The target is an LLM class flavin-dependent oxidoreductase from Actinomycetes: MSAFTEESLGVLHAALAGGGVRLRSEQHAIEGYAAGPVPPAPLPVWLGAQGPKMLGVAGRAADGWISPLNIYVPPAEVPAKQKLIDEAARTAGRDPAQIRRIYNVLGLIGAARGGPGLIGNATLWTDTLTEWALDLGFDTFVFWPVAEHATQLDLFAKEIVPAVRERVAQARGQR

The starting design is a 69-residue minibinder: DDDLSLDERIRRVIRPFFRFFFGDDDDDDLDDPPDFVSDLPSRVRVDDDGREFFRDPDGFRLMILRLDD

Modelled complex:
Amino acid sequence: MSAFTEESLGVLHAALAGGGVRLRSEQHAIEGYAAGPVPPAPLPVWLGAQGPKMLGVAGRAADGWISPLNIYVPPAEVPAKQKLIDEAARTAGRDPAQIRRIYNVLGLIGAARGGPGLIGNATLWTDTLTEWALDLGFDTFVFWPVAEHATQLDLFAKEIVPAVRERVAQARGQR
Amino acid sequence: DDDLSLDERIRRVIRPFFRFFFGDDDDDDLDDPPDFVSDLPSRVRVDDDGREFFRDPDGFRLMILRLDD
């Protein structure tokens, strides 16, 4: 009976480490393995990294790199950061393509004023996000509108998302 | 908001980003975001129109575009 309690601590430690949970209790093993643990799936984690050390951690251990807003990490800085992630991934024996690449994009679609981030009509937004996907290696974009929040999210979902998906699919099918 | 400079207006619009990822609300250095860890991959929702977004407990929505999945 007491051996079950000490084994439960070991099982909990394995579950917290993201490993499978195995019932090593004599009681559970005897009563049936169908009550065996359903391990909690490791929750995927995106790492918001900017500097070389943390970009290295993203490459070695994260499920994704999520860049802060494009006003903090402009497109011109992205190739060097992606390279650090890719090199760290390879050194750790990971396929760099399995790491998600997320860009937080501040801006406004169809703006009549200047402003921070990506400002321009739907054609500019579509062209730009397509380039950021194909040339900078992002596979996910999170939209942060500067103004007109509800209208802008609707416009992004109805016009930008499908257009970028189509353009990226075409480019990858032809390459 | 009519009296705000462009820089002050920018800071106002990026504060929700800081609140969303860092949980802080007022004294952050908005010029230099910290590194962060996010569980956003587990928080993606899909609405009735098939649009992907992140759910915010305060009702704030972030629309996303995911490729290749």

The binder's first helix lies against the target's L69, Y72, P116 and W144. Its first strand pairs with target W46 and G48, while its fourth pairs with F141 and F143, beside a target helix bearing F156, V161 and R165. All structures and outcomes here are computed, with a prediction standing in for an assay. Every substitution is in the binder.

The first mutant combines P33->R and F36->N. Basically, the pair pushes predicted binding far downward. Binder P33 originally rests on target P68 and Y72, and F36 on G48 and I66. The mutant has no reliable pose to inspect, but trading two nonpolar rings for polar side chains plausibly weakens this patch.

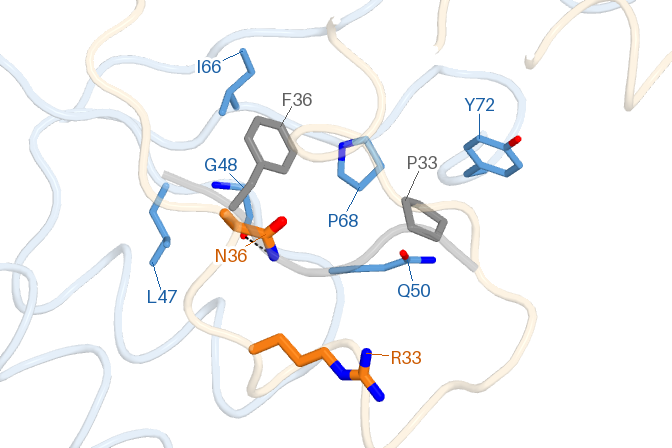
F36->N and P33->R near target G48, I66, P68 and Y72, with old side chains in gray, new ones in orange and target residues in blue. Only one of the repeated predictions is pictured each time, with dashes for its possible hydrogen bonds; the text follows the consensus of the predictions, so the two can differ.

Under I10->A and L67->F, predicted affinity goes down. Binder I10 sits against target P116, which the short alanine hardly reaches. F67 keeps its backbone hydrogen bond to target D139 and adds contact with A133, F141 and V164, but binder I64 comes off target V142. The larger ring's extra reach is not enough to carry this pair.

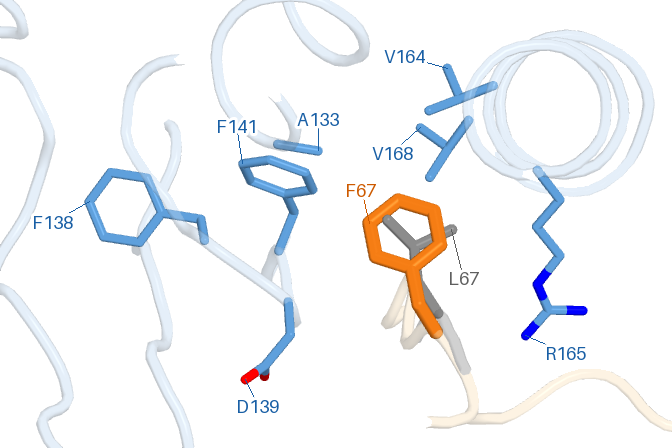
L67->F among target A133, D139, F141, V164 and V168.

For S42->F with R51->V, the predicted call is much worse, and the binder cannot be placed with confidence. Its loop residue S42 only grazes target L43 and P44, whereas R51, on the third strand, forms a salt bridge with target D154. Valine cannot pair with that charge, a likely cost, though the new phenylalanine may also contribute.

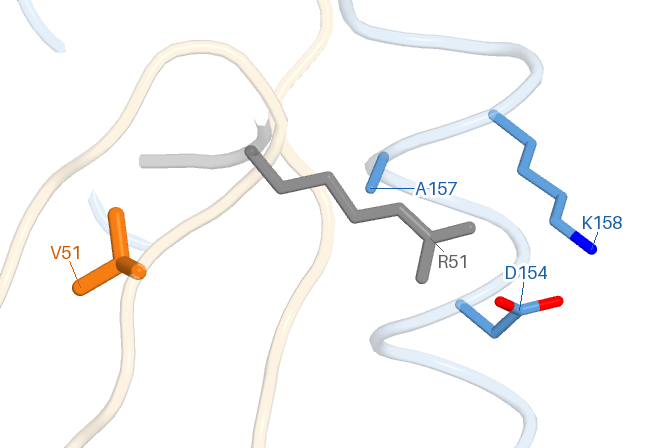
R51->V near target D154, A157 and K158, with the mutant laid onto the earlier design's pose.

The E52->L, D69->L mutant shows sharply reduced binding in the prediction. Binder E52 normally makes a salt bridge with target R165, while D69, at the tail, has no steady partner. No dependable pose emerges, but removing two acids near an arginine-bearing surface may spoil the charge match.

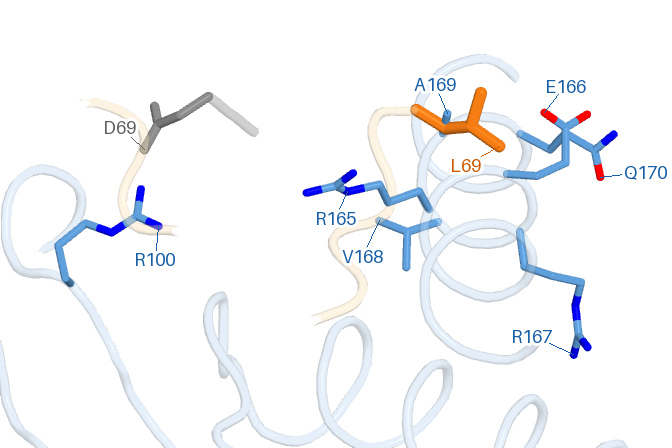
D69->L near target R100, R165 and V168, with the mutant laid onto the earlier design's pose.

With F54->L and L67->F, modelled engagement of the target wanes. Binder F54 covers target V142 from the third strand, and leucine scarcely meets it. F67 again spreads onto target A133, F141 and V164, and binder I64 again leaves V142. Thinner cover over that valine could explain the decline.

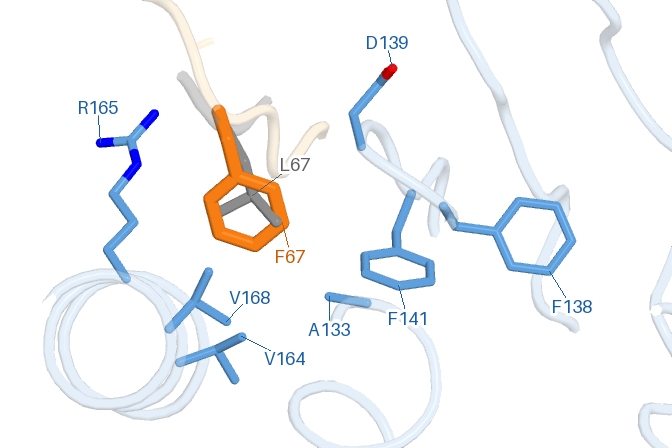
L67->F beside target A133, F141, V164 and R165.

Next come P33->Y and V37->M, which basically drive predicted binding steeply downward. Methionine reaches from the first strand to target L12 and V45, where valine made little contact. Y33 keeps the backbone hydrogen bond to target Q50 but loses proline's contact with Y72, and binder L30 loses its hydrogen bond to that same tyrosine. Binder F17 and I64 also slip off target P68 and V142. Proline's rigid ring may help shape the loop against Y72.

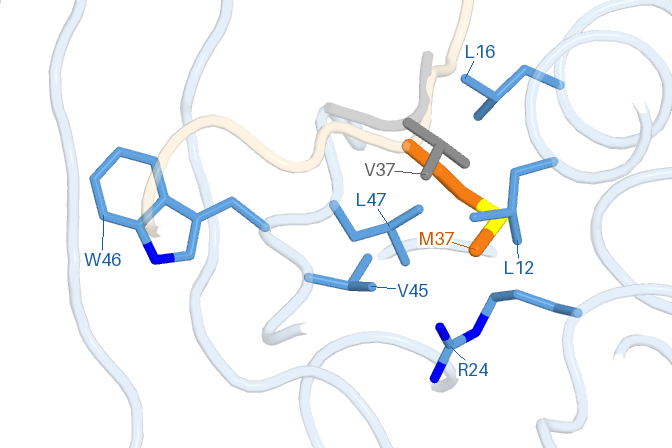
V37->M near target L12, V45 and W46.

Under I64->A and L65->A, expected affinity falls. These fourth-strand neighbors face different surfaces: I64 meets target V142, and L65 nestles among F141, F156, V161, V164 and R165. A64 makes only glancing contact. A65 retains the backbone hydrogen bond to F141, but its side chain reaches just F156 and V161, and binder E52 loses its salt bridge. Strand pairing apparently needs side-chain bulk to support it.

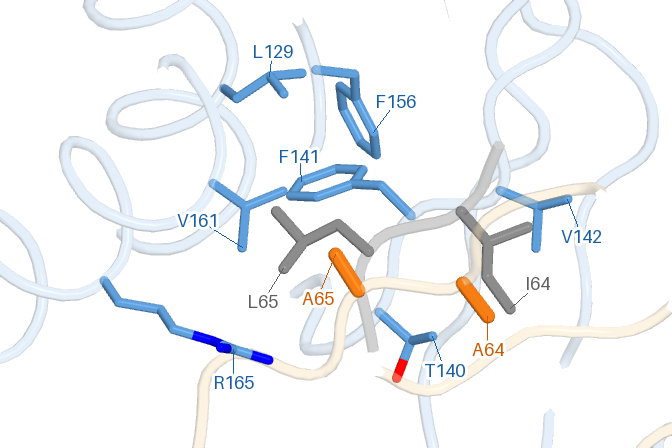
L65->A and I64->A against target F141, V142, F156 and V161.

For F36->Y with L65->F, the predicted call is better. Y36 preserves phenylalanine's contacts with target G48 and I66 and adds hydrogen bonds to the backbone of I66 and S67, as its hydroxyl now allows. F65 meets the same target residues as leucine, perhaps filling the hollow more fully. The binder's helix also resettles, gaining contact with target L106 while F20 and F21 leave W144. Neither substitution can take sole credit, and both carry forward in the best design so far.

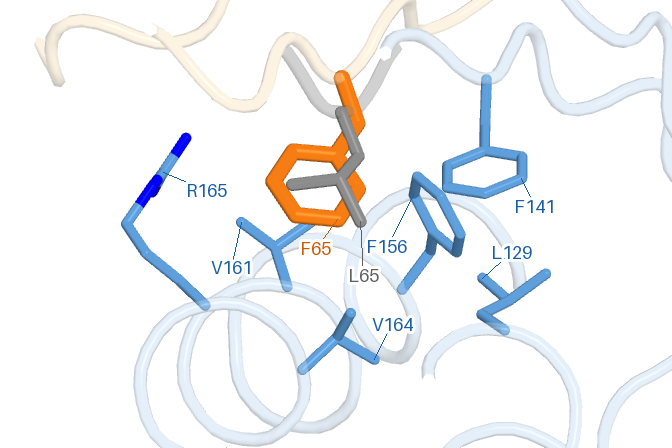
L65->F among target F141, F156, V161, V164 and R165.

Made from that design, the P33->A, Y36->V mutant shows greatly reduced predicted binding. Neither new residue holds a steady contact. Gone are the proline's hold on target Q50, P68 and Y72, the tyrosine's packing and hydrogen bonds, and binder L30's bond to Y72. Two small side chains seem unable to keep this stretch seated.

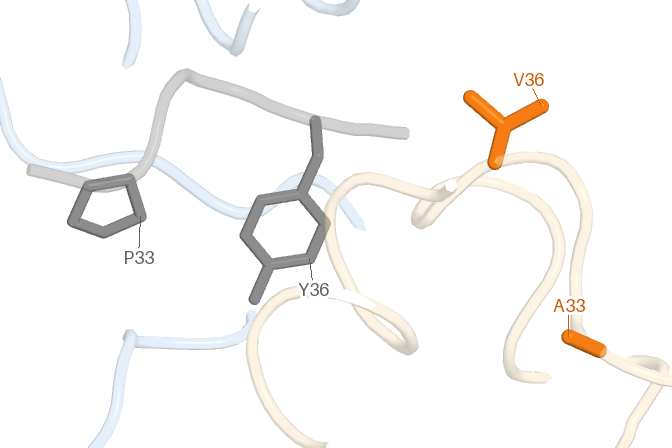
Y36->V and P33->A, with the old binder laid onto the new pose and no target residue close enough to draw.

With P16->H and Y36->L, computed engagement weakens. In the helix, histidine leans on target W144, which proline only brushed, and binder F20 and F21 return to it. L36 keeps the backbone pairing with target G48 but gives up the ring's packing and the hydrogen bonds to I66 and S67. This suggests that position 36 needs more than a hydrophobic side chain.

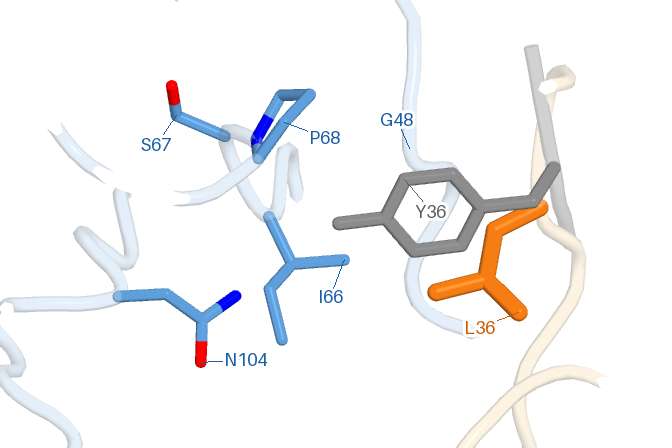
Y36->L near target G48, I66, S67 and N104.

Basically, V37->G with M63->K sends predicted binding far downward. Binder M63 pairs its backbone with target F143 and lies against L153, F156 and A157. Lysine holds none of these contacts, probably because its charge suits that greasy surface poorly. Glycine may also loosen the first strand, where V37 made only light contact. The whole pose shifts, and binder L30 and P33 lose their hydrogen bonds to target Y72 and Q50.

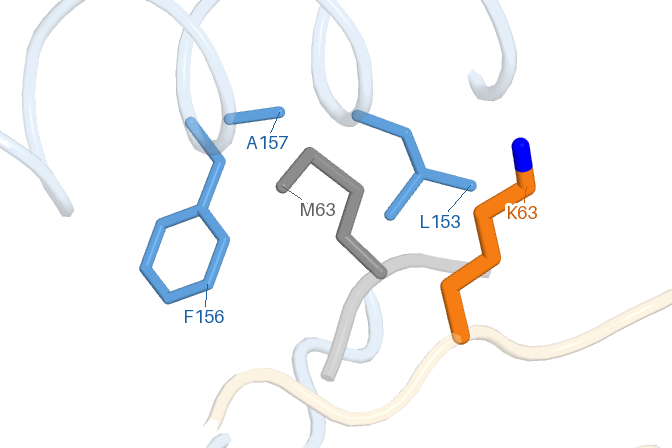
M63->K near target L153, F156 and A157.

Under R51->Q and F65->K, modelled affinity drops steeply. Neutral glutamine avoids arginine's like-charge encounter with target K158 but forfeits the salt bridge to D154. K65 keeps its backbone bond to target F141, yet its side chain no longer packs against F141, V164 or R165. A flexible, charged chain is probably a poor replacement for a ring in this mostly nonpolar hollow.

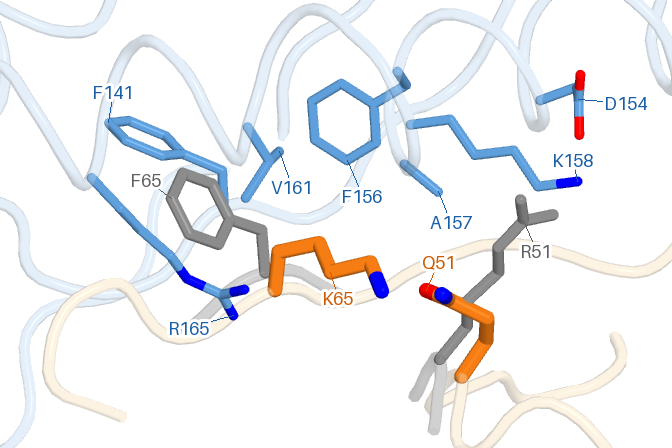
F65->K and R51->Q near target F141, D154, F156, K158 and V161.

For F21->Y with P41->E, the predicted call is far worse, with no trustworthy pose. Binder F21 touches target I66 from the helix, and the loop's P41 rests on target P44 and W46. Both substitutions add polarity at nonpolar contacts, and either could be responsible.

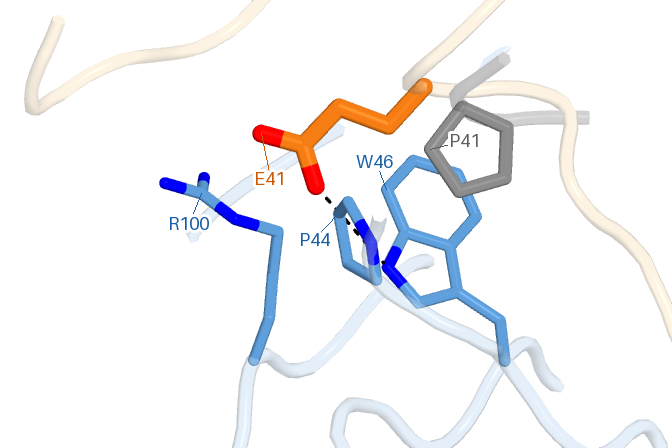
P41->E near target P44, W46 and R100.

The L40->N, F54->R mutant shows a large loss of predicted binding. Binder L40 lies against target W46, and F54 against V142 and W144. The prediction settles on no clear arrangement, but an amide and a charged group would be unlikely to cover those hydrophobic surfaces as well.

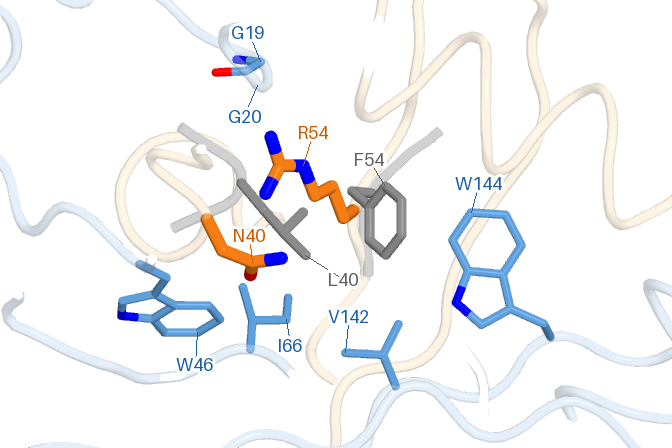
L40->N and F54->R near target W46, V142 and W144.

With L6->A and R9->Y, predicted engagement fades sharply, and the binder's position becomes uncertain. Both residues sit early in the helix, L6 skimming the target's loop around P116 and R9 skimming V146 and A147. Such light contacts do not explain so large a drop.

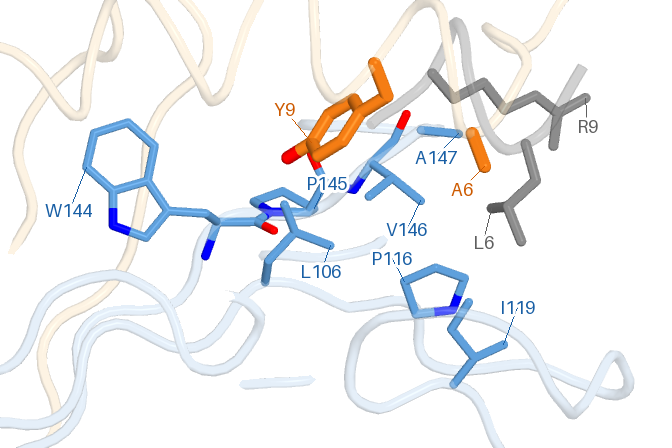
R9->Y and L6->A near target P116, I119, V146 and A147, with the mutant laid onto the earlier design's pose.

Basically, I14->L with F60->E pushes predicted binding upward. In the helix, the differently branched leucine meets target Y72 where isoleucine met I71. On the fourth strand, glutamate gives up most of phenylalanine's contact with target H149, and binder M63 leaves A157. The gains appear elsewhere: binder F20 settles on target G19, and the backbones of F21 and F22 form hydrogen bonds with target V21 and R22. This added edge may account for the improvement, though the contacts do not show which substitution brings it about. Both are kept.

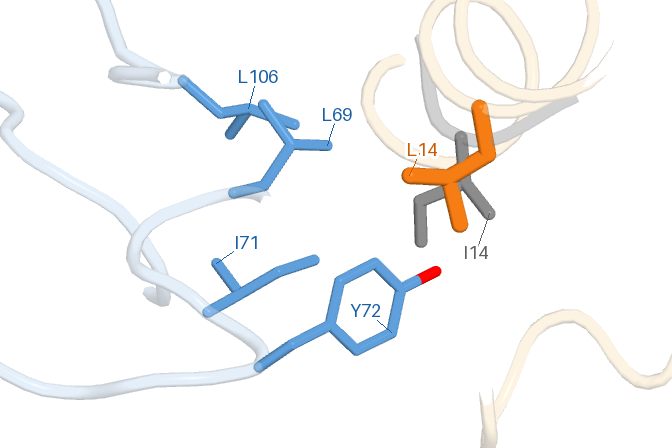
I14->L among target L69, I71, Y72 and L106.

That mutant is the best design overall, carrying I14->L, F36->Y, F60->E and L65->F: DDDLSLDERIRRVLRPFFRFFFGDDDDDDLDDPPDYVSDLPSRVRVDDDGREFFRDPDGERLMIFRLDD

It is predicted to bind far better than the starting design, and its interface is modelled with confidence. Around the added edge, binder D25 and D28 form salt bridges with target R22, and V37 pairs with V21. Binder Y36 now hydrogen-bonds to target N104 and the backbone of I66.

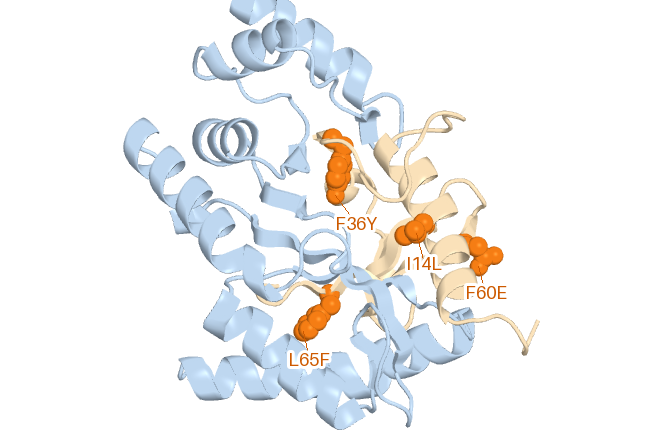
The whole final complex, with the target in pale blue, the binder in pale orange and side chains that differ from the start as orange spheres.

Since every mutant changes two positions, preferences at any one position are inferences. The predictions favor a binder that pairs two strands with the target, at W46 and G48 and at F141 and F143, and backs them with substantial side chains. Binder position 36 does best with an aromatic ring that can also hydrogen-bond, and position 65 with a large hydrophobic residue, as in the tyrosine and phenylalanine pair. M63 suits target L153 and F156, F54 and I64 cover V142, and L40 and P41 cover W46. Proline is favored at 33, and leucine over phenylalanine at 67.

Along the helix, the favored design lays hydrophobic residues at 10, 13, 14, 17 and 21 across target P116, L106, Y72 and W144. It also matches charges, with binder R51 facing target D154 and acids near target R22 and R165. The predictions discourage shrinking the hydrophobic anchors, removing those charge partners, or putting charged side chains at 54, 63 and 65, although glutamate is accommodated at 60.